Nanobody replacements against a DUF2922 domain-containing protein

The target is a DUF2922 domain-containing protein from Schwartzia succinivorans, and its sequence, possibly one domain of the whole, is: MTDTLKMTFNLEDGKTTSISLASPKESITAEEVKPVMENIITKEAILVKGQKAVSIKDAVVRTVEEHKLF
The binder is a nanobody, numbered here sequentially along its chain, and its starting sequence is: QVQLVESGGGLVQPGGSLRLSCAASGSVSDLFEVGWYRQAPGEQRESVASMALLGPDRYADSVKGRFTISRDNAKNTVALQMNSLKPEDTAVYYCHAIDFAPGGLEHYWGQGTQVTVSS
Structures and outcomes alike were computed, and no experiment stands behind them.

The first variant combined p.Ala52Ser in CDR2 with p.Asp99Thr and p.Gly103Tyr in CDR3. Its predicted affinity was about level with the starting design, which stayed the running best. Asp99 had formed a salt bridge with the target's Lys43, and Thr99 made no steady contact. Tyr103 kept the backbone-to-backbone hydrogen bond that Gly103 had made with the target's Glu44, and its side chain also lay against Leu47. Residue 52 stayed at the margin, near Lys25, while the binder's Phe32 shifted from Leu21 to Val36. The new aromatic contact may have offset the lost charge pair.

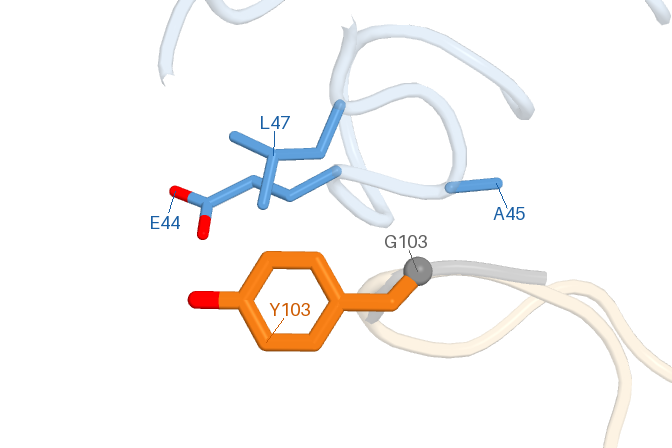
Close-up of p.Gly103Tyr, with the old side chain in gray, the new one in orange and the target's Glu44, Ala45 and Leu47 in blue. Dashes in these pictures mark polar contacts in a single prediction; the description keeps to bonds found in a majority of the models.

The next variant carried a single replacement, p.Gly103Ile, at the same CDR3 position. By the score it was far inferior, and the running best was unchanged. Gly103 had paired backbone to backbone with the target's Glu44. With Ile103 the model gave no trustworthy placement of the binder, so no new contacts can be read. Size alone is a poor explanation, since the larger Tyr103 had been accommodated in the previous combination, and the contacts do not settle the matter.

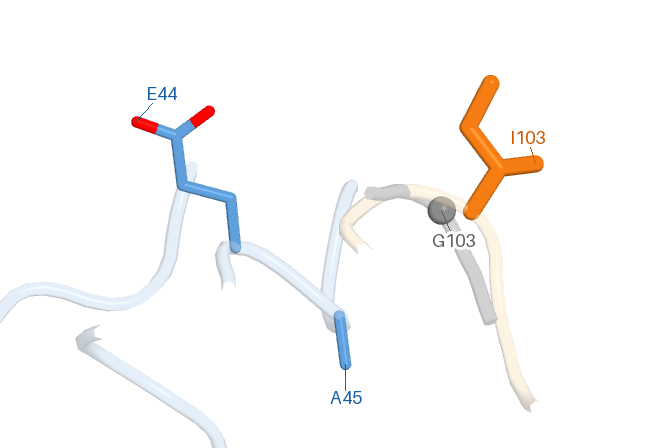
Close-up of p.Gly103Ile, laid onto the earlier design's pose, with the target's Glu44 and Ala45.

Another single replacement, p.Asp99Phe, was made in CDR3. Predicted affinity fell sharply, and the variant was set aside. Asp99 had held the target's Lys43 through a salt bridge, which an uncharged phenylalanine cannot form. Here too the modelled placement was unreliable. The missing charge is probably not the whole story, because Thr99 had also lacked it in a combination that held level; the bulk of the phenylalanine may have added to the problem.

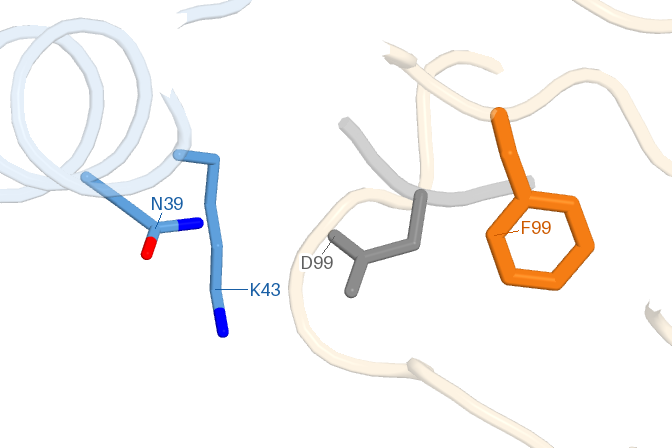
Close-up of p.Asp99Phe, with the target's Asn39 and Lys43.

In p.Arg58Tyr, the replacement fell near the end of CDR2. The variant was neither superior nor inferior by the score, and the running best stood. Arg58 had only grazed the target's Ser23, and Tyr58 made no steady contact at all. A position that contributes so little probably has little to lose, whether its side chain is charged or aromatic.

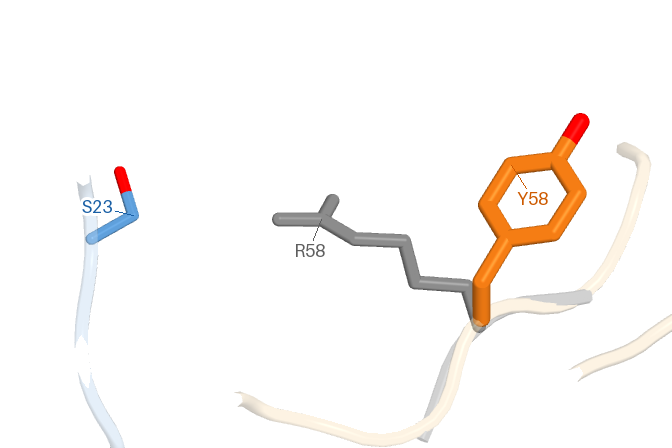
Close-up of p.Arg58Tyr, with the target's Ser23.

The variant p.Pro56Tyr changed a CDR2 residue that had made only marginal contact with the target's Ser23 and Lys25. Predicted affinity rose, and this variant became the running best. Tyr56 lay against Lys25, and its side chain hydrogen-bonded to the backbone of Glu26. There were costs nearby: Leu53 lost its backbone hydrogen bond to Lys25, and Leu54 left Met7 and Leu21 while gaining contact with Glu32. The likely benefit is that tyrosine offers both an aromatic face and a polar hydroxyl where proline had offered neither.

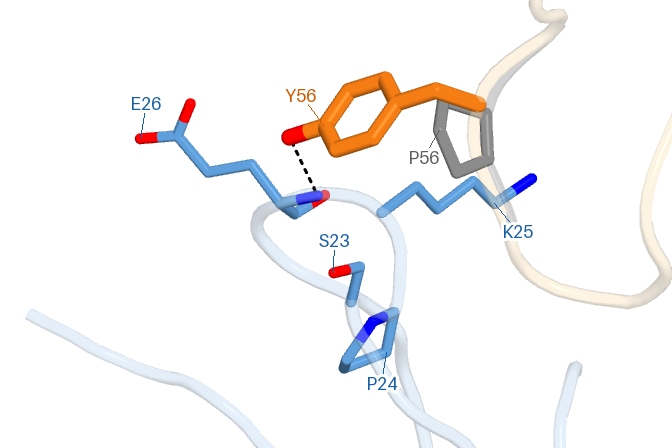
Close-up of p.Pro56Tyr, with the target's Ser23, Pro24, Lys25 and Glu26.

The same position was then changed again, by p.Tyr56Arg. This variant was inferior by the score, so Tyr56 stayed in the running best. Arg56 gave up the contacts with Lys25 and Glu26, but formed a salt bridge with the target's Asp3, a backbone-to-backbone hydrogen bond with Ser23 and a side-chain hydrogen bond to the backbone of Pro24. Leu54 also regained Leu5, Leu21 and Ile28. On paper this is a richer set of contacts, and it does not explain the predicted fall.

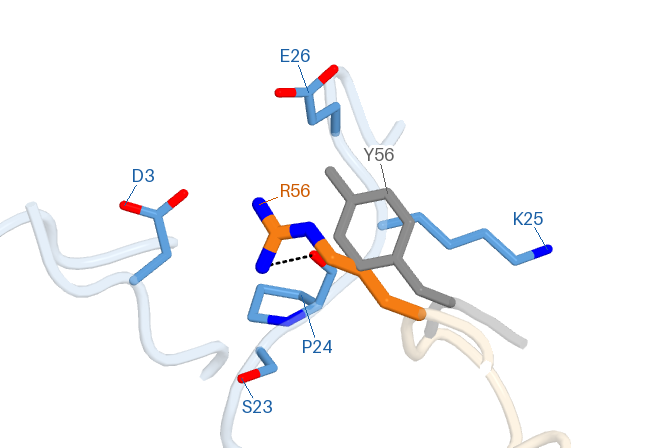
Close-up of p.Tyr56Arg, with the target's Asp3, Ser23, Pro24, Lys25 and Glu26.

In p.Leu54Pro, the replacement fell at the centre of CDR2's contact with the target. Predicted affinity dropped steeply, and the running best was kept. Leu54 had paired backbone to backbone with the target's Lys25 while its side chain lay against Glu32 and Val36. Pro54 left the model without a dependable placement. Proline is smaller than leucine and its ring stiffens the backbone, so it probably served neither role well.

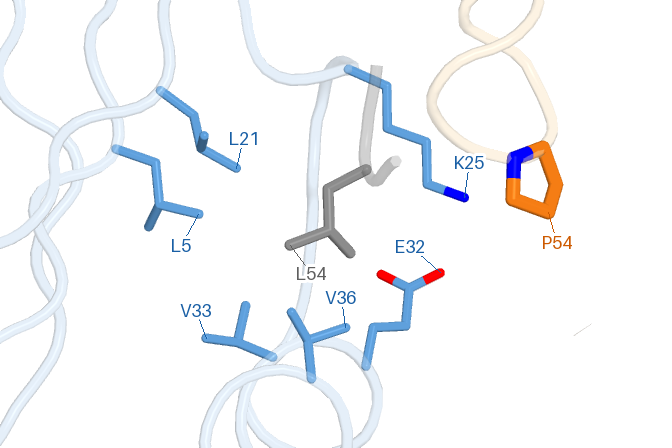
Close-up of p.Leu54Pro, laid onto the earlier design's pose, with the target's Leu5, Leu21, Lys25, Glu32, Val33 and Val36.

Three replacements came together in the next variant: p.Gly55Asn in CDR2, with p.Asp99Glu and p.Phe100Tyr in CDR3. It was far inferior by the score and was not carried forward. Yet Glu99 kept the salt bridge with the target's Lys43, Tyr100 still lay against Ile40, Lys43 and Ala45, and the Asn55 side chain gained a hydrogen bond to the backbone of Ala22. Leu53 recovered its backbone hydrogen bond to Lys25, and Leu54 touched Leu21 and Ile28 again. The contacts do not account for the result, and no single replacement can be blamed.

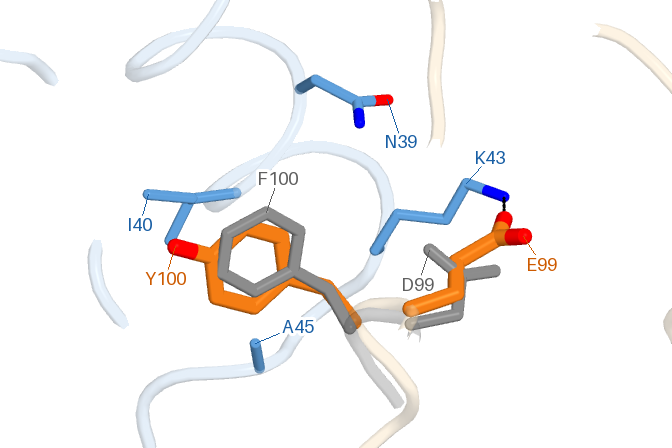
Close-up of p.Asp99Glu and p.Phe100Tyr, with the target's Asn39, Ile40, Lys43 and Ala45.

A triple change within CDR2 followed: p.Ala52Ser, p.Gly55Met and p.Tyr56Arg. Predicted affinity rose, and this variant became the running best. The backbone of Ser52 hydrogen-bonded to the target's Lys25, as did that of Leu53. Met55 lay against Leu21, which Gly55, lacking a side chain, had not done. Arg56 paired with Asp3 through a salt bridge and with Ser23 backbone to backbone, in place of Tyr56's contacts with Lys25 and Glu26. Phe32 gained Val36, and Leu54 exchanged Glu32 for Leu5. Since arginine alone at position 56 had been inferior, its partners probably mattered, perhaps through the added hydrophobic contact of Met55, but their shares cannot be separated.

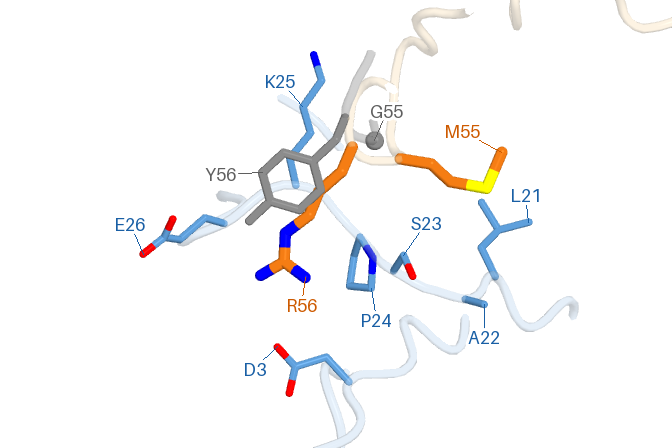
Close-up of p.Gly55Met and p.Tyr56Arg, with the target's Asp3, Leu21, Ala22, Ser23, Pro24, Lys25 and Glu26.

The next variant spread its replacements over all three loops: p.Asp30Arg in CDR1, p.Arg56Lys in CDR2 and p.Phe100Tyr in CDR3. Its predicted affinity was essentially unchanged, and the running best remained. Lys56 gave up the salt bridge with the target's Asp3 but formed one with Glu26, lay against Pro24 and kept the backbone pairing with Ser23. Tyr100 held Ile40 and Ala45 but not Val36 or Lys43. Arg30 lost a marginal contact with Asn39. A positive charge at position 56 seems able to use either acidic neighbour, which may help explain the level result.

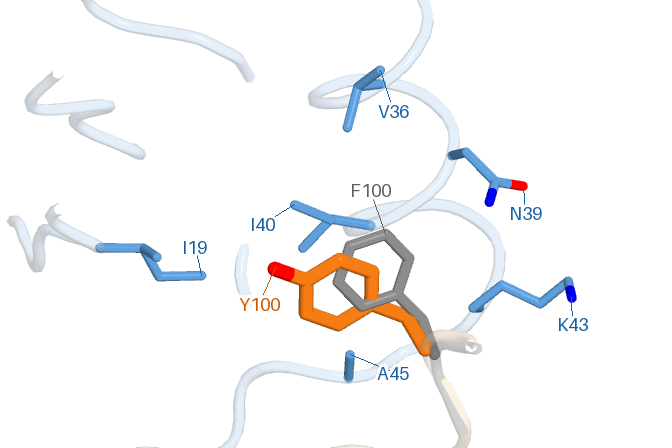
Close-up of p.Phe100Tyr, with the target's Ile19, Val36, Asn39, Ile40, Lys43 and Ala45.

With p.Phe100Glu, an aromatic residue in CDR3 gave way to a charged one. The variant was inferior by the score, and Phe100 was retained. Phe100 had lain against the target's Val36, Ile40, Lys43 and Ala45; Glu100 kept all of these except Val36. Although Lys43 is close by, a negative charge is probably a poor match for the hydrophobic side chains that make up the rest of this patch.

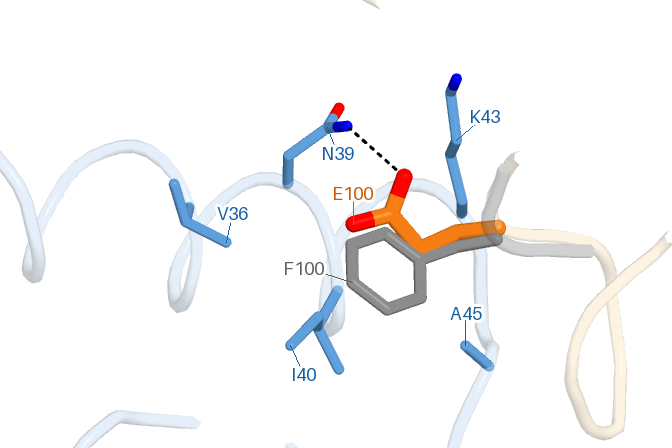
Close-up of p.Phe100Glu, with the target's Val36, Asn39, Ile40, Lys43 and Ala45.

The variant p.Asp99Pro returned to the neighbouring CDR3 position. Predicted affinity fell heavily, and the running best did not change. The salt bridge between Asp99 and the target's Lys43 vanished, and Pro99 made no steady contact of its own. Next to it, Phe100 gained Asn39 but lost Ala45. As Thr99 had lost the same salt bridge without a penalty in combination, proline's rigidity may have contributed here.

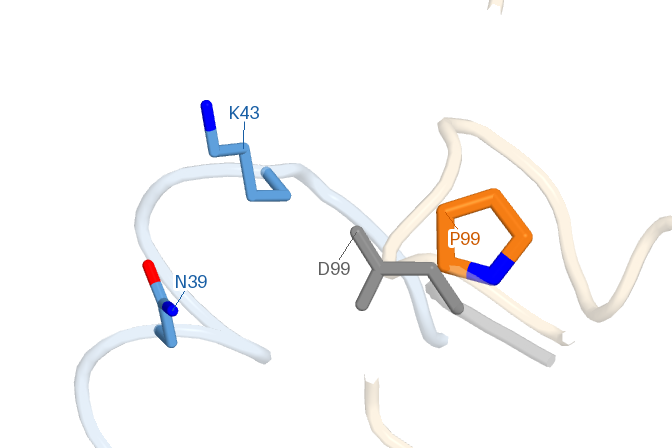
Close-up of p.Asp99Pro, with the target's Asn39 and Lys43.

In CDR1, p.Asp30Asn replaced a charged side chain with a neutral one of similar size. By the score the variant matched the running best, which was kept. Asp30 had made only glancing contact with the target's Asn39, and Asn30 did the same. The charge at this position was probably doing little for the modelled interface.

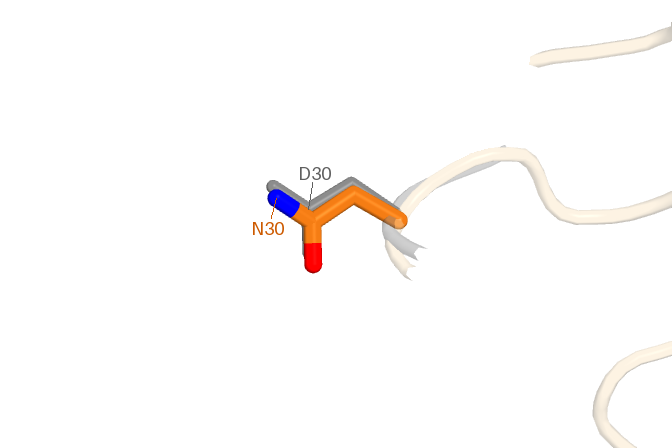
Close-up of p.Asp30Asn, where no target residue is close enough to be drawn.

Another triple variant joined p.Leu53Ser and p.Leu54Phe in CDR2 to p.Gly103Glu in CDR3. It was far inferior by the score and was dropped. Ser53 kept the backbone hydrogen bond to the target's Lys25 but lost contact with Val36. Phe54 kept its backbone pairing with Lys25 and still met Leu5, Leu21, Ile28 and Val36, though not Met7 or Val33. Glu103 kept the pairing with Glu44 and lay against Leu47. Elsewhere, Phe32 lost Val36 and Ser52 lost its hydrogen bond to Lys25. Weaker hydrophobic contact around CDR2 may have contributed, but the three replacements cannot be told apart.

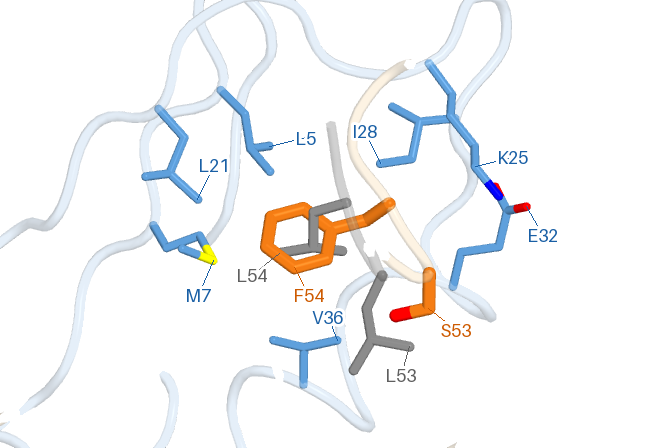
Close-up of p.Leu53Ser and p.Leu54Phe, with the target's Leu5, Met7, Leu21, Lys25, Ile28, Glu32 and Val36.

The following variant paired p.Asp30Glu and p.Phe32Met in CDR1 with p.Phe100Trp in CDR3. Predicted affinity held steady, and the running best was left as it was. Glu30 stayed at the margin near the target's Asn39. Met32 only skimmed Leu21 and Val36, where Phe32 had made firmer contact. Trp100 kept every contact of Phe100 and added Ile19. The larger aromatic surface at position 100 may have made up for what was lost at position 32.

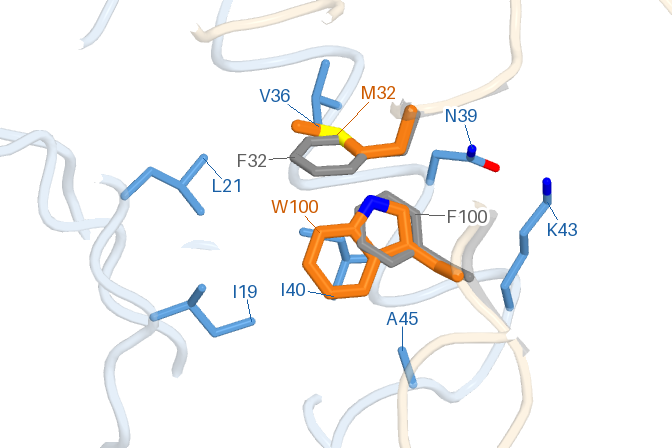
Close-up of p.Phe32Met and p.Phe100Trp, with the target's Ile19, Leu21, Val36, Asn39, Ile40, Lys43 and Ala45.

Next came p.Arg56Tyr in CDR2 together with p.Pro102Asp and p.Gly104Val in CDR3. Predicted affinity fell sharply, and none of the three was carried forward. Tyr56 recovered its contacts with the target's Lys25 and Glu26 but gave up Asp3 and Ser23. Val104 lost the backbone pairing that Gly104 had made with Ala45, while Asp102 and Gly103 each paired with Ala45 instead. Asp30 gained Asn39, Phe32 lost Val36, Leu54 lost Leu5, and Phe100 exchanged Val36 for Ile19. The side chain added at position 104 may have disturbed the CDR3 backbone, though the combination leaves this open.

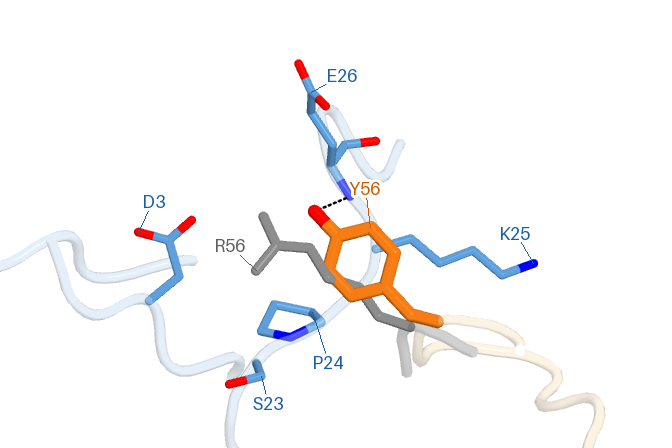
Close-up of p.Arg56Tyr, with the target's Asp3, Ser23, Pro24, Lys25 and Glu26.

A further CDR3 variant held p.Asp99Thr, p.Pro102Leu and p.Gly103Leu. It ranked level with the running best, which was not replaced. Thr99 lost the salt bridge with the target's Lys43, but the binder's Asp30 formed one with the same lysine. Leu102 gained a backbone pairing with Lys43, and Leu103 kept the one with Glu44 while lying against Leu47. The substitute charge pair from Asp30 may be why losing Asp99 cost nothing overall.

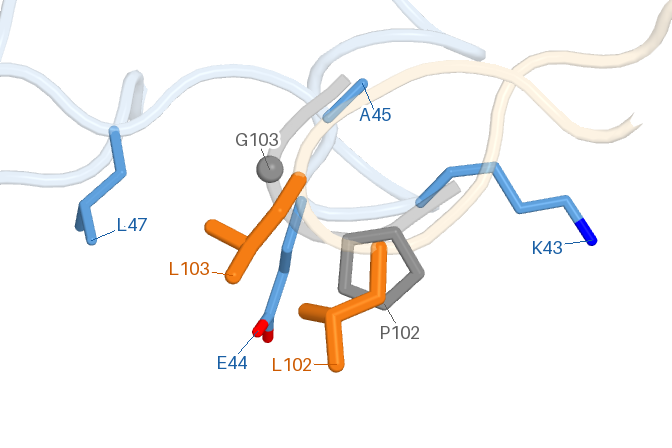
Close-up of p.Pro102Leu and p.Gly103Leu, with the target's Lys43, Glu44, Ala45 and Leu47.

The overall best was therefore the variant that brought in Ser52, Met55 and Arg56 together. Its predicted affinity was far above that of the starting design, and its sequence is: QVQLVESGGGLVQPGGSLRLSCAASGSVSDLFEVGWYRQAPGEQRESVASMSLLMRDRYADSVKGRFTISRDNAKNTVALQMNSLKPEDTAVYYCHAIDFAPGGLEHYWGQGTQVTVSS

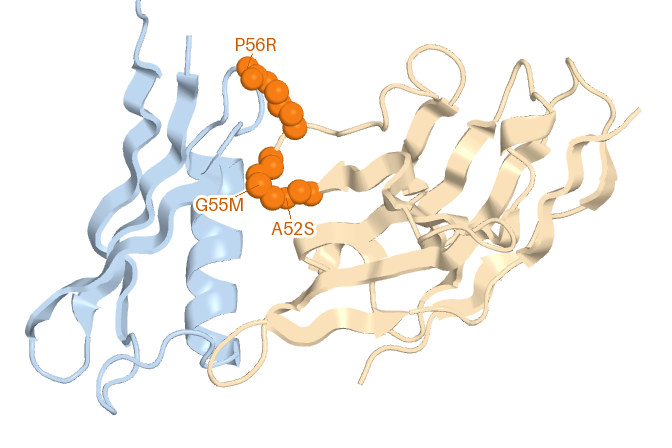
The whole final complex, with the target in pale blue, the binder in pale orange and the side chains that differ from the start as orange spheres.

For this target, the predictions favor a CDR2 that places hydrophobic side chains against Leu5, Leu21 and Val36 while its backbone pairs with Lys25. Leucine serves well at position 54, where proline was strongly disfavored; Leu53 and Met55 appear to help, though neither was tested alone. Position 56 favors a side chain that can reach the target. Tyrosine improved on proline, and arginine did well beside Ser52 and Met55 but not by itself.

In CDR3, position 100 calls for a large aromatic side chain against Val36, Ile40 and Ala45, and glutamate there was disfavored. Aspartate at position 99 suits Lys43. Threonine was tolerated there in combinations, whereas phenylalanine and proline were strongly disfavored. Glycines 103 and 104 supply backbone pairing with Glu44 and Ala45. Position 103 accepted tyrosine or leucine in combinations but not isoleucine alone, and valine at position 104 appeared only in a combination that fell sharply. Positions 30 and 58 lie at the margin and look free to vary.